The binder, an antibody Fv, covered a largely helical surface on a MerR family transcriptional regulator from Bacillota. One part of that surface, near the N-terminus, was rich in glutamates and included short stretches of loop. The other lay along a later helix, where charged side chains surrounded an alanine and a phenylalanine.

Target sequence: MTLREICETLEVSRRAIQGYENAGLVKATGRNKYGHLLYDDKAKERIAKIRFYQQLGLSIADITSIIDAPNQVVRNVLEQQVQKLVKEQMKMDDLIKEANQIIDRLKNENDK

Starting design: VH: QVQLQESGPGLVAPSQSLSITCTVSGFSETSSSVNWVRQPPGKGLEWLGMILSNGKTYYNSALKSRLSISKDNSKSQVFLKMNSLHTDDTARYYCARSKHLAFAYWGQGTTLTVSS VL: DIVLTQSPASLSASVGETVTITCRASGNVALLLAWYQQKQGKSPQLLVYYGSRLADGVPSRFSGSGSGTQYSLKINSLQPDDFGSYYCQHLLVIPLTFGGGTKLEIK

Modelled complex:
């Protein structure tokens, strides 16, 4: 597949793939007769895995440290990421409660 | 909301050709692929092929010699053509659109019967 | 081509039970695996994408898990409305093949 086709089928931006290549995480497999970059099935698989970790909130540096690492290293990094996400969820819950209190107050004012 | 609807001839004779139209309506992304899937009666799902936003097509290799997928962006339509029909091509034909790396939007399907 | 082998091919269970359906891929699909529910006479509907993420409106009693070549769909507290067929699909490489399906019958 070409770079454009990879971007469409994996729902990844060109900029993201360029970032992966700049970090040495993946390389294009070749070029077609028009000069477009090509990615084989293994490159596509690797891009999909990098994208999944990035969607979990891992940085490129984190992904570089775990993409080829033993399972224990991957687990440790993911456990820390889960703790961070739980803290962010708690903050979001608090914001939702505060906004709902304001909404309820404004509804009572209009009903008067 | 993305909506898809297939329309086709219903009944065709063996050796003839099929043309099914997928009409996409509602709020939609023009950058996602459209896929064709069929399901023979009482059987599982079979992916037939797809067309990308740039018009590039990919086909199931088992059917590639008989399939053609094309589109008309001005009418928001995608076309599936299949030549040299066999009775084994009797199935319900679906178009589907990808979101989140899965087929999130399906049409209701249209039934093709290939019979004398 | 990547072949997806679902098991079991058919399953009977009672309301309230927990069931698990498996999908084994002949090659790594890199979490690009979806699960669909198809009720009799209806179009397939997306349940799970990216191996484990629930589609909008899907009850939390459904869950997907797995990685690499081995994936599972779990249905907790089975309801009468869960009767139907279930399919896995990979979306990594052409062709985007489906598993053979699992028919879930509720006793």
């Amino acid at each position: 597949m070409t770079l454009r086709e990879i971007c469409e089928t994996l729902e990844v931006s060109r900029r993201a793939i360029q970032g992966y290549e700049n970090a040495g995480l993946v390389k294009a497999t070749g070029r077609n007769k028009y000069g477009h970059l090509l990615y084989d099935d293994k490159a596509k698989e690797r891009i999909a895995k990098i994208r999944f970790y990035q969607q979990l909130g891992l940085s490129i540096a984190d992904i570089t440290s775990i993409i080829d690492a033993p399972n224990q290293v991957v687990r440790n990094v993911l456990e820390q990421q889960v703790q961070k996400l739980v803290k962010e969820q708690m903050k979001m819950d608090d914001l939702i409660k505060e906004a709902n209190q304001i909404i309820d107050r404004l509804k009572n004012e209009n009903d008067k | 909301q993305v909506q898809l609807q297939e329309s086709g001839p219903g009944l065709v004779a063996p050796s003839q050709s099929l043309s099914i139209t997928c009409t996409v309506s509602g709020f939609s992304e023009t950058s996602s692929s459209v896929n064709w899937v069929r399901q023979p009666p009482g059987k599982g799902l079979e992916w037939l092929g797809m067309i990308l936003s740039n018009g590039k097509t990919y086909y199931n290799s088992a059917l590639k010699s008989r399939l053609s997928i094309s589109k008309d962006n001005s009418k928001s339509q995608v076309f599936l053509k299949m030549n040299s029909l066999h009775t084994d091509d009797t199935a319900r034909y679906y178009c589907a659109r990808s979101k989140h790396l899965a087929f999130a939007y399906w049409g209701q399907g249209t039934t093709l019967t290939v019979s004398s | 081509d990547i072949v997806l082998t679902q098991s079991p091919a058919s399953l009977s269970a009672s309301v309230g039970e927990t069931v698990t359906i498996t999908c084994r891929a002949s090659g790594n699909v890199a979490l690009l695996l979806a699960w669909y529910q198809q009720k009799q006479g209806k179009s397939p509907q997306l349940l799970v994408y990216y191996g484990s993420r629930l589609a909008d409106g899907v009850p939390s009693r459904f869950s997907g898990s797995g990685s690499g070549t081995q994936y599972s769909l779990k249905i907790n507290s089975l309801q009468p409305d869960d009767f139907g067929s279930y399919y896995c699909q990979h979306l990594l490489v052409i062709p985007l093949t489906f598993g053979g399906g699992t028919k879930l019958e509720i006793k």

Numbering runs sequentially along each chain, not by an antibody scheme. All structures and outcomes here came from computation, not from an assay.

At the start, VH faced the N-terminal patch. Its CDR-H1 and CDR-H2 loops gathered around target Met1, Glu5 and Glu8, while CDR-H3 met Leu10 and Glu11. VL lay along the later helix, from Asp41 to Gln55. Each candidate was built on, and compared with, the best design so far, called the template.

## Candidate 1

Arginine in place of VH Ser53, with asparagine in place of VH Lys99, lowered predicted affinity. Ser53 had hydrogen-bonded to target Glu8 through both backbone and side chain, whereas Lys99 only grazed Glu11. The candidate could not be placed reliably on the target. Arginine might seem a natural partner for glutamate, but its length may not suit a close contact made by serine.

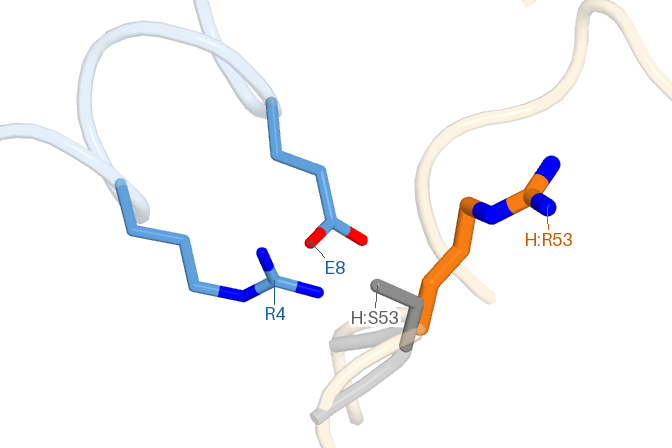
Arginine (orange) in place of VH Ser53 (gray), overlaid on the template's pose, with target Arg4 and Glu8 in blue. These views use one predicted model apiece and draw its polar contacts as dashes; a bond that most other predictions lack is treated as absent in the text.

## Candidate 2

With lysine in place of VH Ser32 and valine in place of VL Ala30, predicted affinity was higher. Lys32 stayed as marginal to target Glu8 as the serine had been. Ala30 had only brushed target Glu45 and Ala48, but valine packed against Ala48 and Lys49. Its branched, nonpolar side chain plausibly filled space against the helix, although neither mutation was tried alone. VL Leu32 lost its packing on Ala48, and VL Arg53 its hydrogen bond to Gln55. Both mutations entered the template.

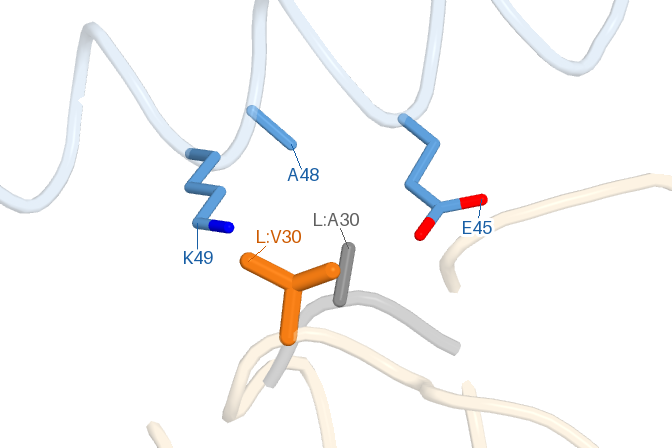
Valine in place of VL Ala30, with target Glu45, Ala48 and Lys49.

## Candidate 3

Phenylalanine in place of both VH Tyr58 and VL Leu92 gave lower predicted affinity. Phe58 still rested on target Met1 but, lacking a hydroxyl, could not hydrogen-bond to Glu5. Phe92 kept the backbone bond to target Lys44 and the packing on Glu45, and added packing on Lys44, while neighboring VL Val93 lost Asp41. New contacts elsewhere, including a salt bridge from VH Lys56 to Glu5, apparently did not compensate.

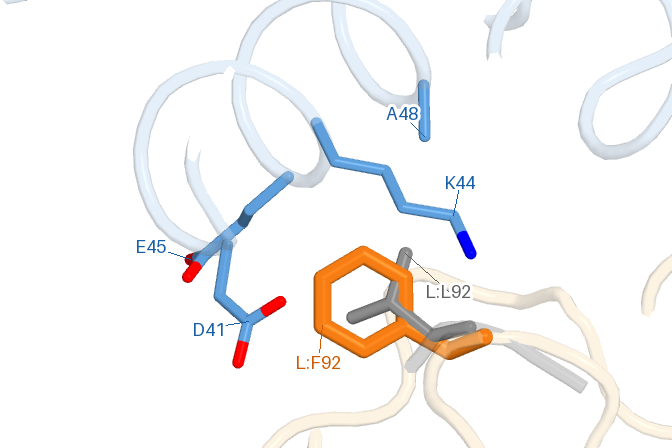
Phenylalanine in place of VL Leu92, with target Asp41, Lys44, Glu45 and Ala48.

## Candidate 4

This candidate had arginine in place of VH Tyr58 and phenylalanine in place of VH Leu101, and its predicted affinity was lower. Leu101 had packed on target Leu10 and Glu11, with a backbone hydrogen bond to Glu11, and Tyr58 had engaged Met1 and Glu5. The Fv adopted a different pose, in which neither new residue held a consistent contact. Either mutation could have driven the shift.

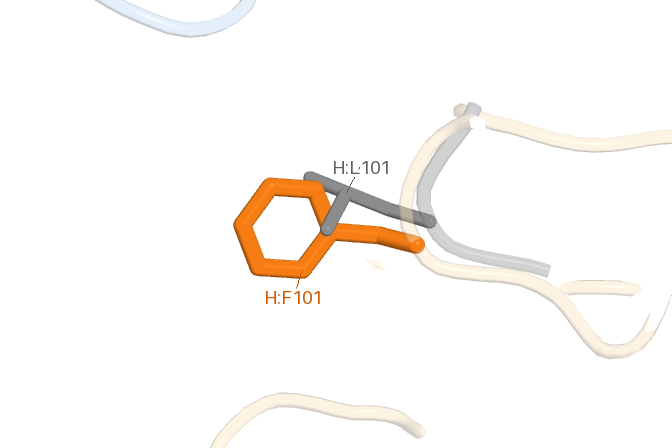
Phenylalanine in place of VH Leu101, with the template overlaid on the new pose and no target residue near enough to draw.

## Candidate 5

Serine in place of VH Lys32, glycine in place of VH Ser53 and phenylalanine in place of VH Tyr58 left predicted affinity much lower. No dependable binding geometry emerged. Position 32 had been peripheral, but the other mutations removed hydroxyls that bonded to target Glu8 and Glu5. Carboxylates are costly to bury without hydrogen-bond donors, which may explain the drop.

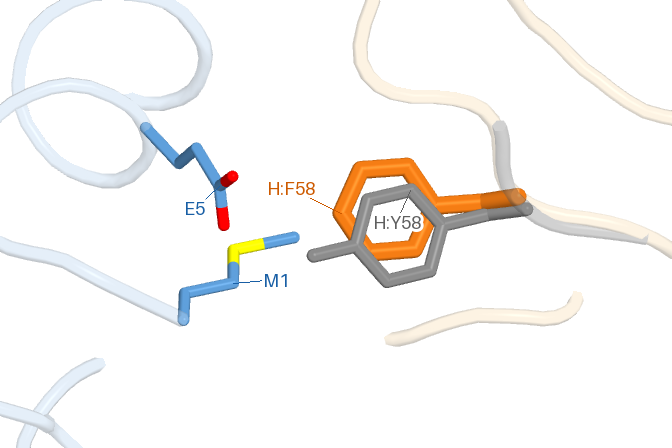
Phenylalanine in place of VH Tyr58, overlaid on the template's pose, with target Met1 and Glu5.

## Candidate 6

Phenylalanine in place of VH Leu101 and asparagine in place of VL Leu32 brought a large fall in predicted affinity. Both leucines had lain by target Leu10, the first packing on it and the second just reaching it and Ala48. The model found no trustworthy arrangement for the complex. A rigid ring and a polar amide may together have spoiled the fit around this nonpolar spot.

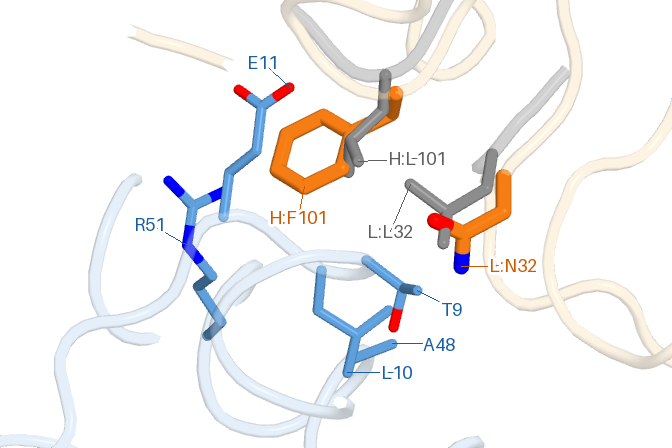
Phenylalanine in place of VH Leu101 and asparagine in place of VL Leu32, with target Thr9, Leu10, Glu11, Ala48 and Arg51.

## Candidate 7

With serine in place of VH Lys56 and alanine in place of VL Leu92, predicted affinity was far lower. Lys56 had lain against target Glu5, and Leu92 against Glu45 while its backbone bonded to Lys44. The candidate's placement was uncertain. Shortening both side chains probably cost packing on each patch, and it also removed a positive charge beside Glu5.

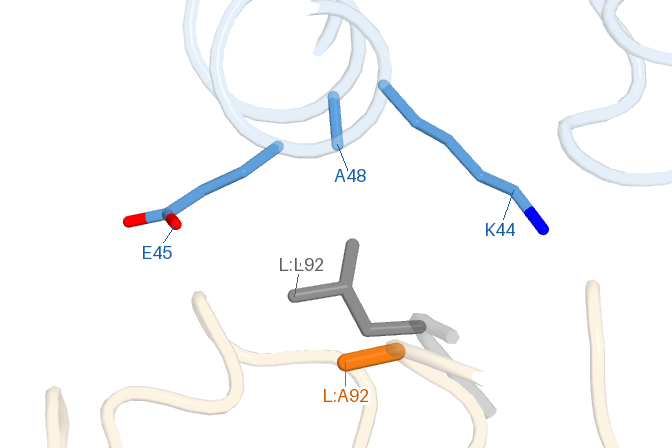
Alanine in place of VL Leu92, overlaid on the template's pose, with target Lys44, Glu45 and Ala48.

## Candidate 8

VH received tyrosine in place of Leu52, tryptophan in place of Ser53 and threonine in place of Tyr58, and predicted affinity was much lower. Leu52 had nestled against target Glu5, Glu8 and Thr9, next to the hydrogen bonds of Ser53 and Tyr58. No convincing pose remained. The large rings may have crowded the target helix, while threonine was probably too short to reach Met1 and Glu5.

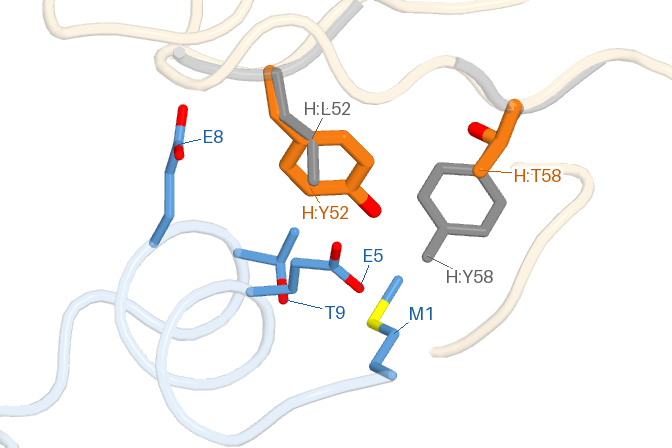
Tyrosine in place of VH Leu52 and threonine in place of VH Tyr58, overlaid on the template's pose, with target Met1, Glu5, Glu8 and Thr9.

## Candidate 9

Phenylalanine in place of VH Leu101, paired with tryptophan in place of VL Leu92, lowered predicted affinity sharply. These leucines had packed on target Leu10 and Glu11, and on Glu45, respectively, and each had made a backbone hydrogen bond. The complex could not be modelled with confidence. Such bonds require close approach, which bulkier side chains may have hindered.

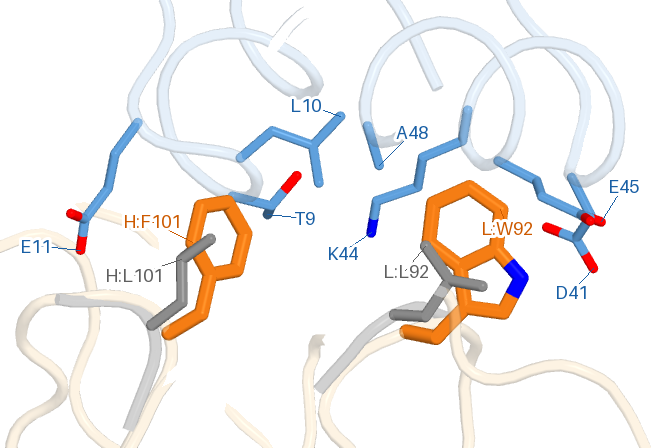
Phenylalanine in place of VH Leu101 and tryptophan in place of VL Leu92, overlaid on the template's pose, with target Thr9, Leu10, Glu11, Asp41, Lys44, Glu45 and Ala48.

## Candidate 10

Threonine in place of VH Leu52 and asparagine in place of VH Tyr58 gave far lower predicted affinity. The original pair had covered target Met1, Glu5, Glu8 and Thr9, and without them the Fv had no well-defined position. Small polar residues can donate hydrogen bonds to glutamates, but these probably lacked the reach and packing surface of leucine and tyrosine.

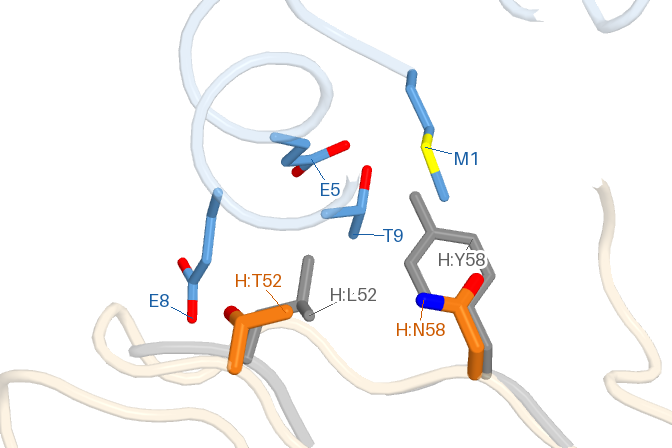
Threonine in place of VH Leu52 and asparagine in place of VH Tyr58, overlaid on the template's pose, with target Met1, Glu5, Glu8 and Thr9.

## Candidate 11

Aspartate in place of VH Asn54 and tyrosine in place of VL Leu32 raised predicted affinity. Where leucine had only skimmed target Leu10 and Ala48, tyrosine packed on both and hydrogen-bonded to the Leu10 backbone, linking the two patches. Asp54 traded asparagine's hydrogen bond to target Glu5 for packing on Arg4 and Glu5, bringing like charges close together. Tyrosine therefore seemed the likelier source of the gain, though it was not tested alone. VL Tyr50 also switched its hydrogen bond from target Arg51 to Gln55. Both mutations were carried forward.

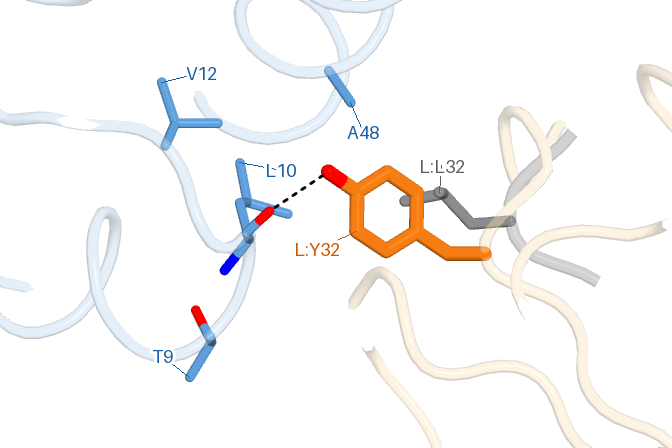
Tyrosine in place of VL Leu32, with target Thr9, Leu10, Val12 and Ala48.

## Candidate 12

With tyrosine in place of VH Ser53 and phenylalanine in place of VH Leu101, predicted affinity was much lower. The original residues had held target Glu8, Leu10 and Glu11, and their replacement left the pose unresolved. Tyrosine retained a hydroxyl, but likely held it too far out to mimic serine. Phe101 again accompanied a loss, as before alongside another mutation.

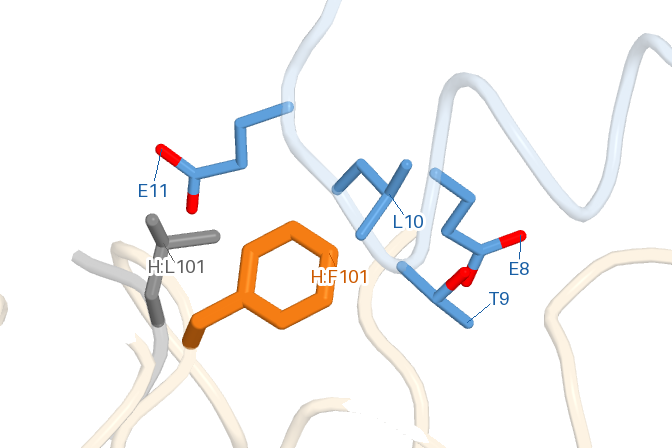
Phenylalanine in place of VH Leu101, overlaid on the template's pose, with target Glu8, Thr9, Leu10 and Glu11.

## Candidate 13

Alanine in place of VH Thr57, glycine in place of VH Ala102 and methionine in place of VL Leu31 together gave higher predicted affinity. Neither VH position consistently touched the target, before or after. Met31 packed on target Phe52, as leucine had. Flexible methionine often fits well against aromatic rings, but these contacts did not explain the gain. This candidate became the template.

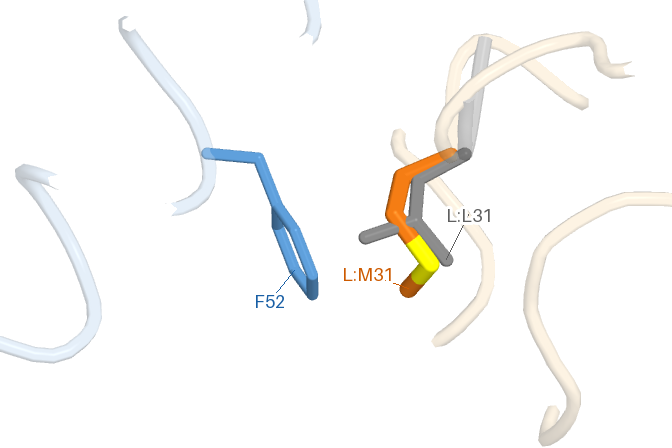
Methionine in place of VL Leu31, with target Phe52.

## Candidate 14

Tyrosine in place of VH Leu52, isoleucine in place of VH Tyr58 and tyrosine in place of VL Leu91 produced a steep drop in predicted affinity. Tyr52 kept target Glu5 and Glu8 but lost Thr9, and Ile58 lost both Met1 and Glu5. VL position 91 remained at the fringe of Thr9. Hydrogen bonds from VH Ser33 to Glu8, Ser53 to Arg4 and His100 to Glu11 disappeared. Salt bridges formed from VH Lys32 to Glu11 and Lys56 to Glu5, but seemed a poor substitute for the close fit.

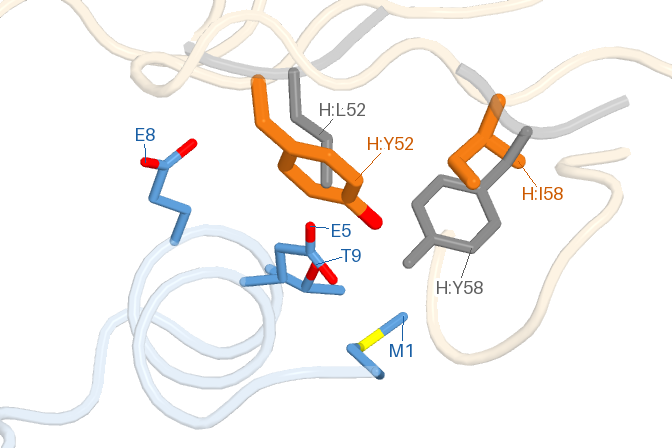
Tyrosine in place of VH Leu52 and isoleucine in place of VH Tyr58, with target Met1, Glu5, Glu8 and Thr9.

## Candidate 15

VL took alanine in place of Tyr32 and glutamine in place of Arg53, and predicted affinity was far lower. In this template, Tyr32 had hydrogen-bonded to target Arg51 besides engaging Leu10 and Ala48, whereas Arg53 only grazed Gln55. Neither replacement kept a stable contact, and VH Asp54 lost its packing on Arg4. Removing the tyrosine was the more plausible cause.

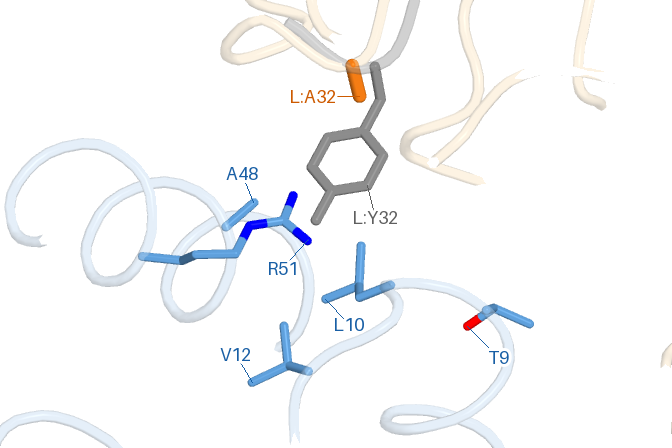
Alanine in place of VL Tyr32, with target Thr9, Leu10, Val12, Ala48 and Arg51.

## Candidate 16

In VH, aspartate in place of Leu52, proline in place of Asp54 and serine in place of Lys56 made predicted affinity much lower. All the original residues had packed on target Glu5, and the candidate had no reliable pose. Adding a carboxylate between Glu5 and Glu8 while removing a lysine probably invited repulsion, and proline may have distorted the loop.

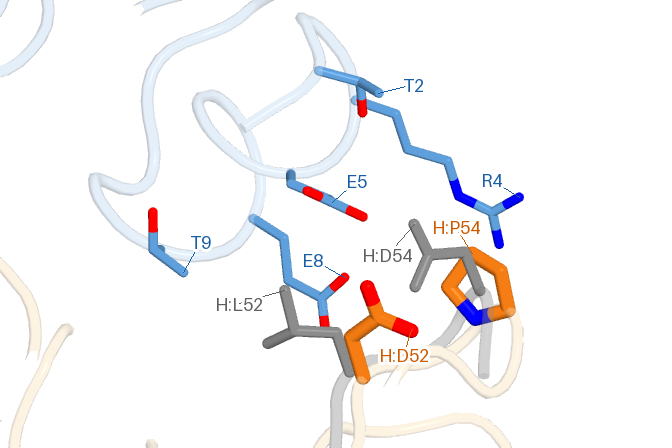
Aspartate in place of VH Leu52 and proline in place of VH Asp54, overlaid on the template's pose, with target Thr2, Arg4, Glu5, Glu8 and Thr9.

## What the predictions favored

Candidate 13 was the best overall, with far higher predicted affinity than the start and a moderately confident modelled interface. It carried VH Lys32, Asp54, Ala57 and Gly102, and VL Val30, Met31 and Tyr32. Whether it really binds is unknown.

Final design: VH: QVQLQESGPGLVAPSQSLSITCTVSGFSETSKSVNWVRQPPGKGLEWLGMILSDGKAYYNSALKSRLSISKDNSKSQVFLKMNSLHTDDTARYYCARSKHLGFAYWGQGTTLTVSS VL: DIVLTQSPASLSASVGETVTITCRASGNVVMYLAWYQQKQGKSPQLLVYYGSRLADGVPSRFSGSGSGTQYSLKINSLQPDDFGSYYCQHLLVIPLTFGGGTKLEIK

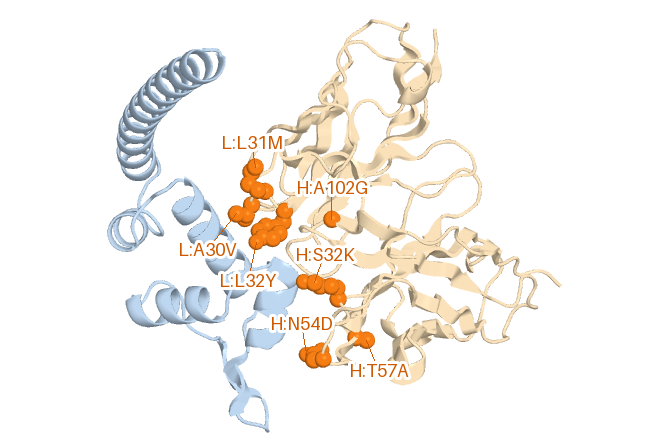
The final complex, with the target pale blue, the binder pale orange and side chains that differ from the start as orange spheres.

Mutations always came in groups, so these preferences are inferences. On the N-terminal patch, the predictions favored keeping a close fit: VH Leu52 against target Glu5, Glu8 and Thr9, the small hydroxyl of Ser53 at Glu8, Lys56 beside Glu5, and Tyr58 offering a ring to Met1 and a hydroxyl to Glu5. VH Leu101 covered Leu10 and Glu11, and backbone hydrogen bonds from VH Ser33, Ser53, His100 and Leu101 secured Glu8 and Glu11.

Along the later helix, they favored moderately sized nonpolar side chains: VL Val30 at target Ala48 and Lys49, Met31 at Phe52, and Leu92 at Glu45. VL Tyr32 joined the patches by packing on Leu10 and Ala48 and bonding to the Leu10 backbone and Arg51, while VL Tyr50 bonded to Arg51 and Gln55.

The predictions argued against bulkier residues at VH 52, 53 and 101 or VL 92, against small replacements at VH 52 and 56 or VL 32 and 92, and against replacing VH Tyr58. They favored adding packing where VL had only brushed the target, while preserving the existing hydrogen bonds to the glutamates.